Researcher: The target is a putative phosphoglycerate mutase from Rhodospirillales: MPMQLLRQTFYFLRHGETDWNRIGLVQGRVNMPLNGTGLAQARAARDLLRDAGIGTICTSPLDRAQLTADIIAAGLHVPVRVIDNLRECGFGAREGHPKGAWYDAWRNGTTPAGAERFPAFLERALDGLNEALSCPGPVLIVAHGGIYGAIERFAGIARRERIPNGVPLFHAPPPKPLLAWRRQQIAGFAAA

The starting design is a 93-residue minibinder: MIDLITADIIIIFRFAGMSEKKLEKLLKRLLELIKNGDMEEFRKIAEEYKEKNKVIYDYLMLVVEAAPDIPPEELEKLKDKGYVDRHLEKFKK

Predicted starting complex, target first:
């Protein structure tokens, strides 16, 4: 059976920037904190989402995601739920190193030492995403680049090489099953 | 503006594990400094966190940078003696 996202509209937000994002290092399970830019991004995302009608915020347990979600929630006055399966992929020996050819190799079945296998990551990411999508909506999901890669795959959306930190992306289910989901970036969060 | 700055301080300090008693005392002090425009003293407090908690330090420095742009009408909210207690009650309990 092909695994599918539950059919509910949602916003996705990659957590605010950390110092390892700024210098291009893979974080995985390393619990890097938000940097000053990341804090500003969380505040800006809060402003952008003010009128989005969000009913529930669901977040990864990692500090960078939880703090981003908590900052946004203060302006929206909605519940925040921590969902363990929304945490970033464990990249084991590659944590603290740049992306490279190993990343595509990982997606094709060559698992770095200590990393999650790609199929196992997809399966638990879908479980976490569907736990979030079962909440009263529209749902805001605050998580990571790897989790967004899983969203793209299950939603049938073209792979984006890099999503920016702190920029909300709206998603709506297609009118019929098996068609691609619609994605829309929320305007006004341009880096000048 | 000042209401969201207050909320952010509460959220970040609780996230850092600060006791409620210490949070209340520090929040009152920080907001008093903002109200009076004493950002030199505010910065000195922020610097105490540079090595202790970078997230607190980074956020307080964002406040230092924003403070000149806080409208006077927002600062008037800080004259209300119940302001801090209401915000502590409102955000996360």
């Amino acid at each position: 059976m092909p695994m599918q996202l539950l059919r509910q509209t949602f916003y996705f937000l990659r957590h605010g920037e950390t110092d390892w994002n700024r210098i291009g290092l893979v974080q995985g399970r390393v619990n890097m904190p938000l940097n000053g830019t990341g804090l500003a991004q969380a505040r800006a995302a809060r402003d952008l989402l003010r009128d989005a009608g969000i009913g529930t915020i669901c977040t990864s347990p990692l500090d960078r995601a939880q703090l981003t979600a908590d900052i946004i929630a203060a302006g929206l006055h909605v519940p925040v739920r921590v969902i363990d399966n929304l945490r970033e992929c464990g990249f084991g020996a590659r944590e603290g190193h740049p992306k490279g050819a190993w990343y595509d190799a990982w997606r094709n079945g060559t698992t770095p030492a200590g990393a999650e296998r790609f199929p196992a990551f997809l399966e638990r990411a879908l479980d976490g995403l569907n736990e979030a999508l079962s909440c009263p909506g529209p749902v805001l999901i605050v998580a990571h680049g790897g989790i967004y890669g899983a969203i793209e795959r299950f939603a049938g959306i073209a792979r984006r090489e890099r999503i920016p930190n702190g920029v909300p992306l709206f998603h709506a289910p297609p009118p019929k099953p098996l068609l691609a989901w619609r994605r829309q970036q929320i305007a006004g969060f341009a880096a000048a | 503006m000042i209401d969201l700055i207050t909320a952010d301080i509460i959220i970040i300090f609780r996230f850092a594990g600060m006791s409620e008693k210490k949070l209340e005392k520090l929040l009152k002090r920080l907001l008093e400094l903002i109200k009076n425009g004493d950002m030199e003293e505010f910065r000195k407090i922020a610097e105490e966190y540079k090595e202790k908690n970078k997230v607190i330090y980074d956020y307080l420095m964002l406040v230092v940078e924003a403070a000149p742009d806080i409208p006077p009408e927002e600062l008037e909210k800080l004259k209300d003696k119940g302001y801090v207690d209401r915000h502590l009650e409102k955000f996360k309990k």

Where do they meet?

Modeller: On a mostly helical surface of the target. Every structure and outcome here is a computed prediction, with no measured affinity behind it. On the binder's first helix, Leu4 rests against the target's Arg46, and Asp8 forms salt bridges with its Arg43 and Arg46. Binder Ile11 lies against target Asp70, and binder Phe15 against target Asp63, Gln66 and Leu67. On the binder's fourth helix, Val55 and Leu62 touch the target's Leu39, while Asp58 hydrogen-bonds to the backbone of the target's Gly36. In a binder loop, Phe91 meets the target's Ala74.

Researcher: What happens to binding when the binder carries glutamine in place of Leu4 and lysine in place of Phe91?

Modeller: It is predicted to deteriorate sharply, and no reliable complex emerges. Both mutations put polar groups where hydrophobic ones touched the target, at Arg46 and Ala74. Either could be responsible. The starting design remains the running best.

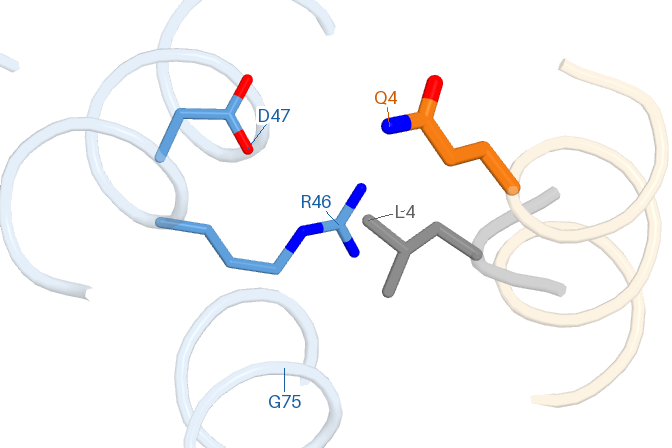
Glutamine in place of binder Leu4 near target Arg46, Asp47 and Gly75, with the old side chain gray, the new one orange and target residues blue. Here and below, any dashes link polar atoms that lie close in one sampled model; the description keeps to bonds found in a majority of the models.

Researcher: Does binding get worse or better with leucine in place of Phe15?

Modeller: Much worse, the prediction says, and the binder's placement becomes uncertain. Phenylalanine spans the target's Asp63, Gln66 and Leu67. Leucine is also hydrophobic but shorter, so I infer that this position needs reach. Phe15 stays.

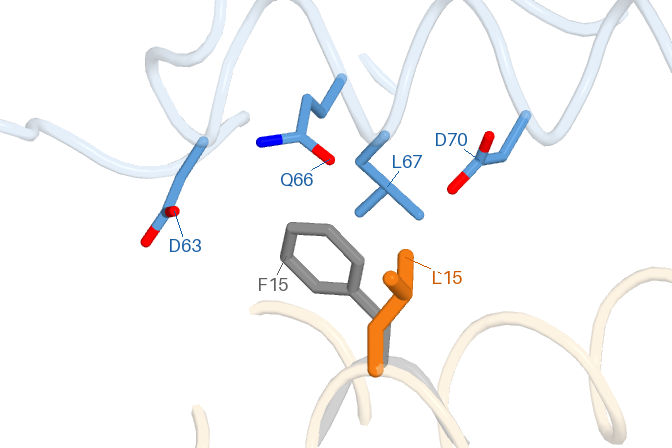
Leucine in place of binder Phe15, laid onto the earlier pose beside target Asp63, Gln66, Leu67 and Asp70.

Researcher: Is glutamate in place of Asp8 favourable or unfavourable?

Modeller: Neither; it looks neutral in the model. Glutamate keeps both salt bridges to the target's Arg43 and Arg46 and also leans against Arg43, while binder Val55 picks up target Pro33. The flexible arginines seem to accommodate either length of acid. With no clear gain, Asp8 is retained.

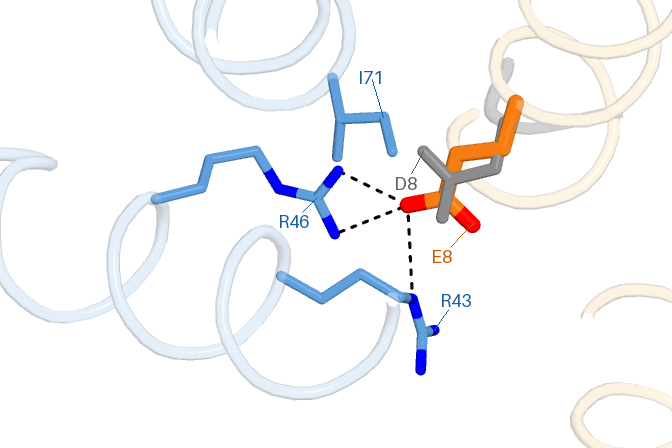
Glutamate in place of binder Asp8, with target Arg43, Arg46 and Ile71.

Researcher: Should I expect asparagine in place of Asp8, with phenylalanine in place of Tyr59, to leave binding intact or change it?

Modeller: Expect a large change for the worse, with no dependable docking. Asparagine lacks the charge that pairs with the target's two arginines, a plausible cause. But Tyr59, which grazed the target's Leu39 and Arg43, loses its hydroxyl too, so the blame cannot be assigned. Neither mutation is kept.

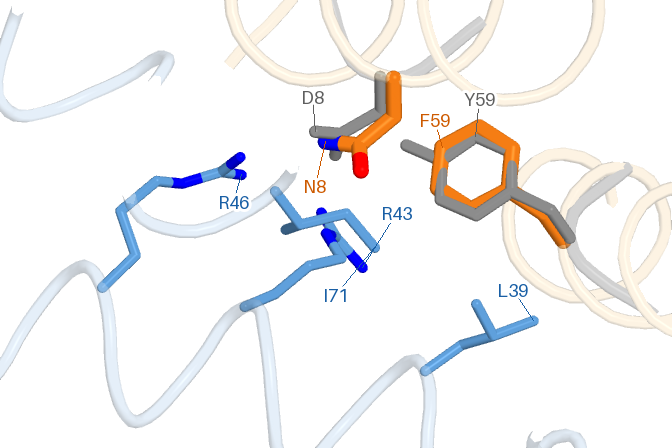
Asparagine in place of binder Asp8 and phenylalanine in place of Tyr59, laid onto the earlier pose with target Leu39, Arg43, Arg46 and Ile71.

Researcher: What happens with methionine in place of Ile9 and tryptophan in place of Phe15?

Modeller: Predicted binding improves. Tryptophan keeps contact with the target's Asp63 and Leu67, trades Gln66 for Pro33, and hydrogen-bonds to Asp63, which phenylalanine's ring cannot do. Binder Val55 also gains target Pro33, and binder Tyr59 settles against target Arg43. Position 9 has no lasting target contact either way, so tryptophan is the likelier contributor, though it is not isolated. This candidate becomes the running best.

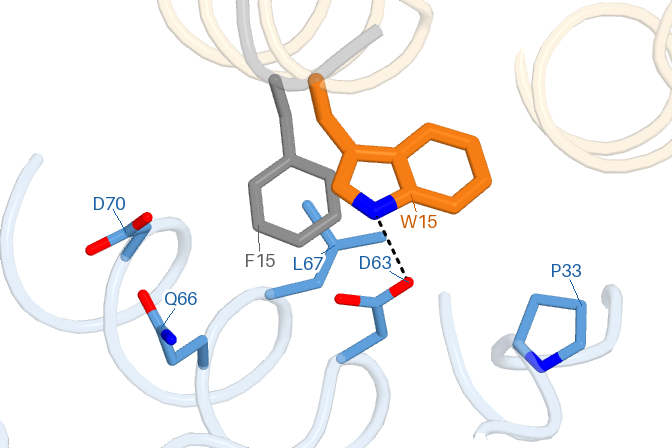
Tryptophan in place of binder Phe15, with target Pro33, Asp63, Gln66, Leu67 and Asp70.

Researcher: Is binding worse or better with alanine in place of Asp58 and glutamine in place of Lys93?

Modeller: Most likely far worse, by prediction. Asp58 sat against the target's Gly36 and hydrogen-bonded to its backbone, whereas alanine only brushes Gly36 and Leu39. Position 93 holds no stable contact before or after, so I suspect the lost hydrogen bond. The running best is unchanged.

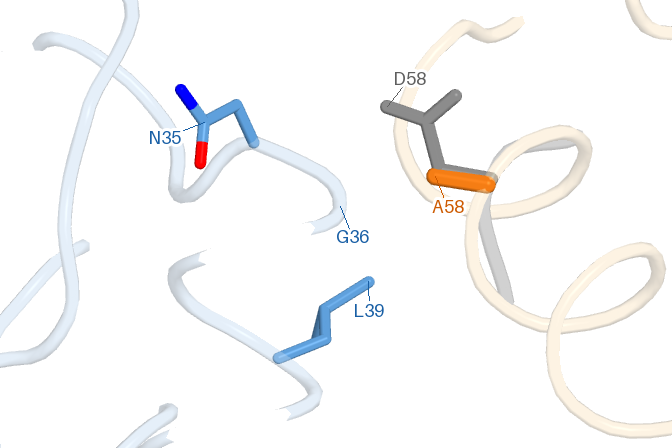
Alanine in place of binder Asp58, with target Asn35, Gly36 and Leu39.

Researcher: Is arginine in place of Trp15, with isoleucine in place of Phe91, favourable or unfavourable?

Modeller: Strongly favourable, as modelled. Arginine gives up tryptophan's contact with the target's Pro33 but forms salt bridges with Asp63 and Asp70, hydrogen-bonds to Gln66, and lies along Gln66 and Leu67. A long, positively charged side chain suits that acidic patch. Binder Tyr59 also gains target Leu39, while Ile91 loses phenylalanine's contact with target Ala74. That points to arginine, although the mutations come together. Both enter the new running best.

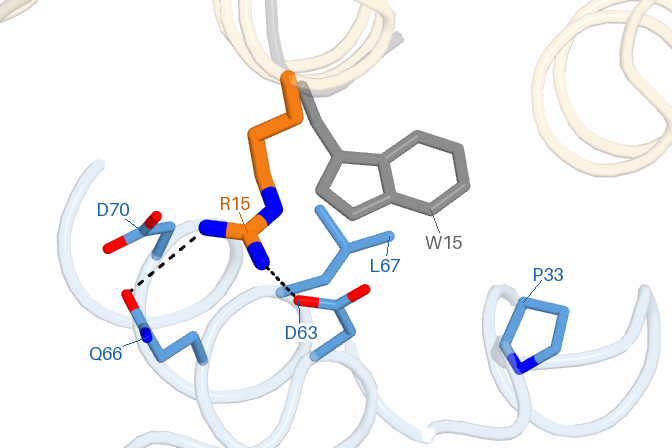
Arginine in place of binder Trp15, with target Pro33, Asp63, Gln66, Leu67 and Asp70.

Researcher: Should I expect histidine in place of Leu4 to leave binding intact?

Modeller: No, expect it to weaken greatly; the model finds no convincing arrangement. Leucine lies against the target's Arg46, whose side chain has a hydrocarbon stretch beneath its charged tip. A rigid, more polar ring presumably fits there less well. Leu4 stays.

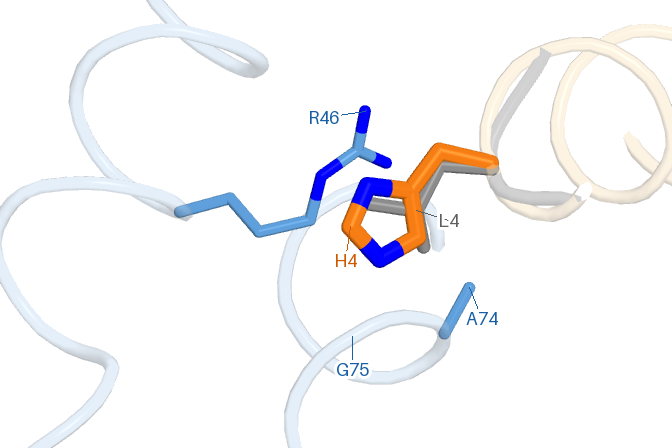
Histidine in place of binder Leu4, laid onto the earlier pose beside target Arg46, Ala74 and Gly75.

Researcher: What happens with glycine in place of Asp58 and threonine in place of Lys90?

Modeller: Computed binding deteriorates severely, leaving the pose in doubt. Glycine has no side chain to bond with the target's Gly36, and it tends to loosen helices. Lys90 only skimmed the target's His77, so position 58 is again the stronger suspect. Both mutations are dropped.

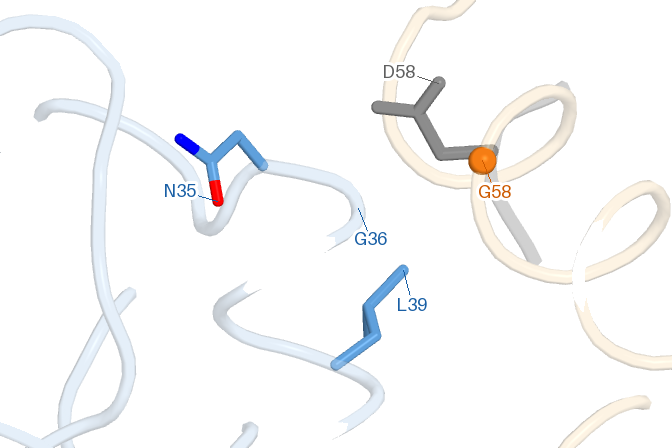
Glycine in place of binder Asp58, with target Asn35, Gly36 and Leu39.

Researcher: Do arginine in place of Leu62 and histidine in place of Lys90 make binding worse or better?

Modeller: Far worse, the model suggests, with no trustworthy complex. Leu62 nestles against the target's Leu39 and Ala40. Arginine would bring bulk and positive charge to that hydrophobic spot, near the target's Arg43. This seems more consequential than altering Lys90's faint contact with target His77, but the two are not separated. Neither is kept.

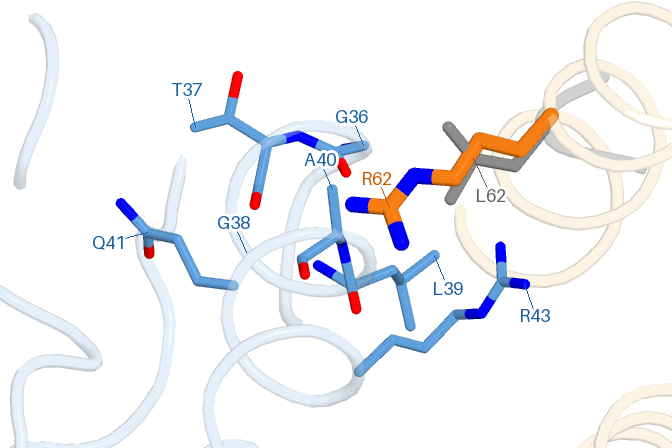
Arginine in place of binder Leu62, laid onto the earlier pose with target residues including Leu39, Ala40 and Arg43.

Researcher: Is glutamate in place of Ala66 favourable or unfavourable?

Modeller: Favourable, according to the prediction. Alanine makes no sustained contact, but glutamate reaches the target's Arg43 and forms a salt bridge. That arginine now has acidic partners on two binder helices, Asp8 and Glu66. As the only mutation, glutamate earns the credit and joins the running best.

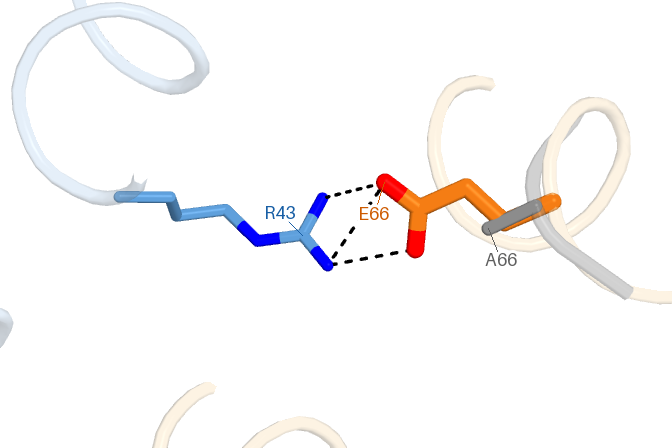
Glutamate in place of binder Ala66, with target Arg43.

Researcher: Should I expect phenylalanine in place of Leu4 and histidine in place of Ile91 to change binding?

Modeller: Yes, expect a change for the worse. Phenylalanine keeps the target's Arg46 and adds Gly75, and histidine grazes Ala74, where isoleucine had no regular contact. However, binder Asp8 loses a contact with target Ile71, and binder Arg15 loses its hydrogen bond to target Gln66. Perhaps the larger ring nudges the first helix out of position. The running best stands.

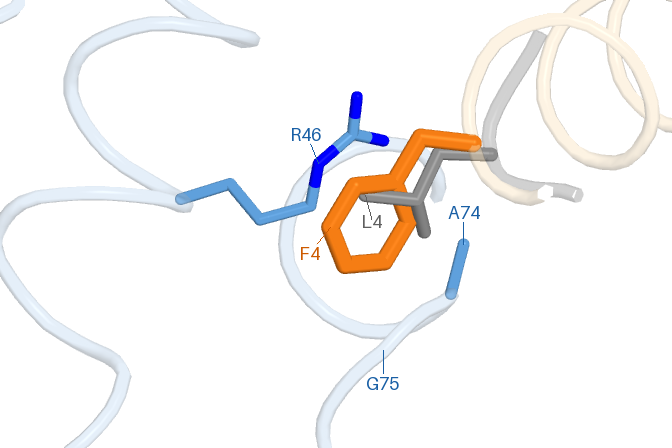
Phenylalanine in place of binder Leu4, with target Arg46, Ala74 and Gly75.

Researcher: What happens with lysine in place of Ile11 and phenylalanine in place of Tyr59?

Modeller: Predicted binding falls steeply, and no credible pose remains. Ile11 lay against the target's Asp70. Lysine might seem a natural partner for that acid, but binder Arg15 already pairs with it and could repel a neighbouring positive charge. Tyr59, against the target's Leu39 and Arg43, also loses its hydroxyl. Both candidates with Phe59 fare badly, but each has another mutation, so the hydroxyl's role is unresolved. Neither change is carried forward.

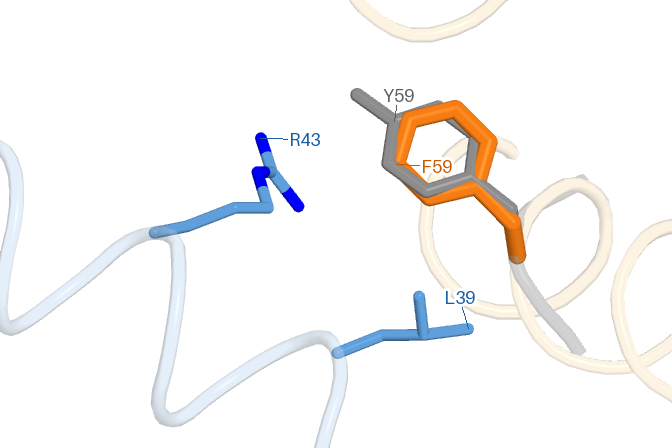
Phenylalanine in place of binder Tyr59, laid onto the earlier pose with target Leu39 and Arg43.

Researcher: Is binding worse or better with threonine in place of Leu4 and glutamate in place of Val55?

Modeller: Much worse in the prediction, which cannot place the binder reliably. Threonine offers the target's Arg46 less hydrophobic surface, and glutamate puts a charge where valine touched the target's Leu39. Either could do the damage, and both are discarded.

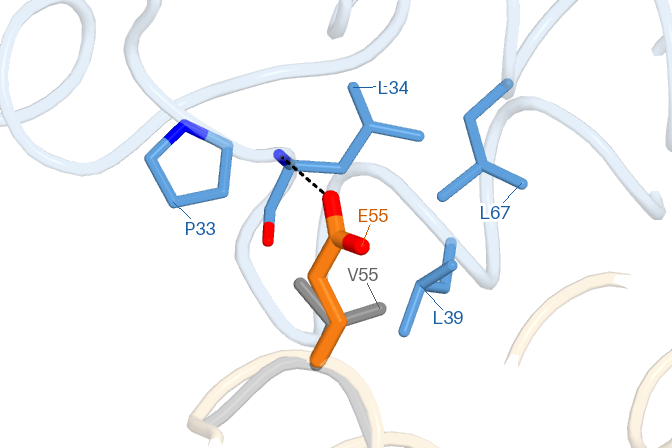
Glutamate in place of binder Val55, with target Pro33, Leu34, Leu39 and Leu67.

Researcher: Is glutamate in place of Lys54, with phenylalanine in place of Leu62, favourable or unfavourable?

Modeller: Very unfavourable, as computed. Lys54 lightly touched the target's Asp19, and glutamate sets a like charge beside it. Phe62 leaves the target's Leu39 and Ala40 for Arg43. Binder Asp8 loses its Arg43 salt bridge and its contact with target Ile71, and binder Ile12 comes off target Leu67. Repulsion and crowding may both contribute. The running best holds.

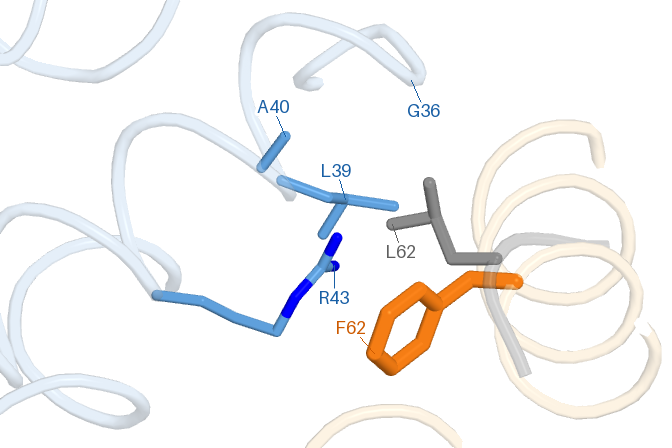
Phenylalanine in place of binder Leu62, with target Gly36, Leu39, Ala40 and Arg43.

Researcher: Should I expect asparagine in place of Arg15 and leucine in place of Glu66 to leave binding intact?

Modeller: No, expect a major loss, with no well-defined complex. Short, neutral asparagine cannot bridge the target's Asp63 and Asp70, and leucine cannot pair with its Arg43. Charge pairing goes on both helices at once, so the shares are unknown. Arg15 and Glu66 stay.

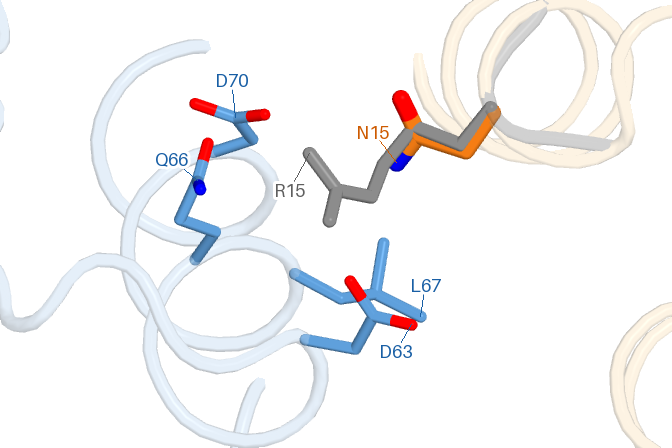
Asparagine in place of binder Arg15, laid onto the earlier pose with target Asp63, Gln66, Leu67 and Asp70.

Researcher: What happens with lysine in place of the binder's own Arg43?

Modeller: Predicted binding stays about level. This residue is on the binder's third helix, and neither side chain keeps any contact with the target. The charge is also conserved, so little effect makes sense. Arginine is retained.

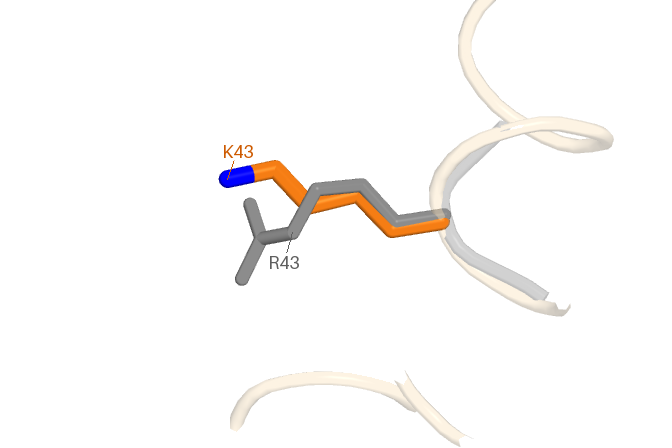
Lysine in place of binder Arg43, with no target residue close enough to draw.

Researcher: Is binding worse or better with valine in place of both Ile5 and Glu66?

Modeller: Worse, going by the model. Position 5 only brushes the target's Arg43 with either residue. Val66 reduces a salt bridge with that arginine to a glancing touch, and binder Asp8 loses target Ile71. The missing bridge is the likely cause, consistent with glutamate's advantage over alanine. Neither valine is kept.

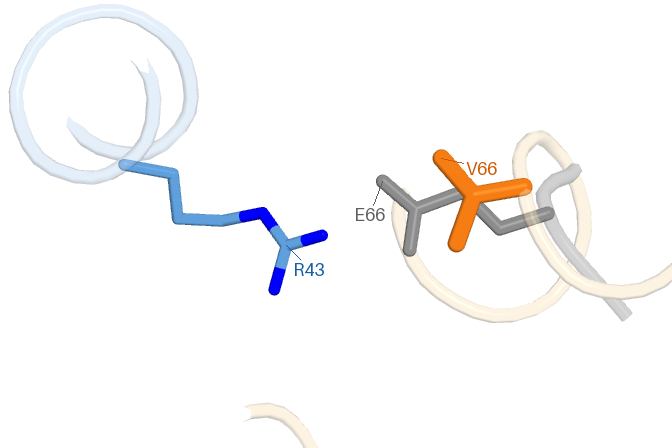
Valine in place of binder Glu66, with target Arg43.

Researcher: Which design is best overall?

Modeller: The one carrying Met9, Arg15, Glu66 and Ile91. It is predicted to bind far better than the start, with a confidently modelled interface. Its sequence is: MIDLITADMIIIFRRAGMSEKKLEKLLKRLLELIKNGDMEEFRKIAEEYKEKNKVIYDYLMLVVEEAPDIPPEELEKLKDKGYVDRHLEKIKK

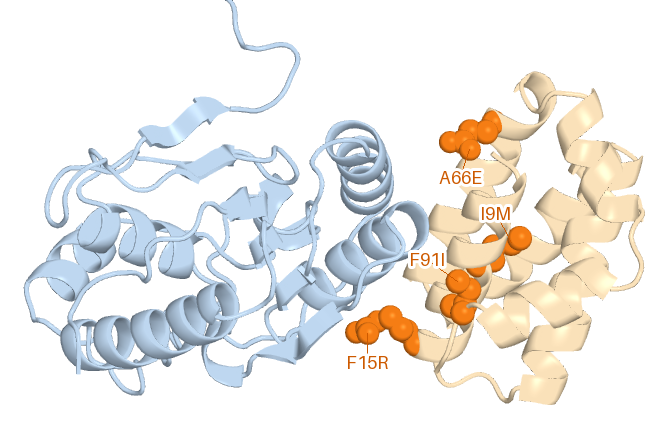
The final complex, with the target pale blue, the binder pale orange and the side chains that differ from the start as orange spheres.

Researcher: What does this target want from a binder?

Modeller: The predictions favour complementary charges around a snug hydrophobic contact. Binder position 15 does best with arginine, spanning the target's Asp63 and Asp70; large aromatics serve less well, and shorter side chains fare badly. The target's Arg43 and Arg46 favour either acid at binder position 8, and Arg43 also favours glutamate at 66. Aspartate at 58 supplies the hydrogen bond to the target's Gly36 backbone.

The favoured packing has binder Leu4 against target Arg46, Ile11 against Asp70, Ile12 against Leu67, and Val55, Tyr59 and Leu62 around Leu39. Met9 and Ile91 make no lasting target contact and may be passengers. The predictions argue against polar or bulkier replacements for Leu4, charges at 11, 55 or 62, an aromatic at 62, an acid at 54 beside the target's Asp19, and removing the acids at 8, 58 or 66. Most of those warnings come from paired mutations, so they are less certain than the single-mutation results at 4, 15 and 66.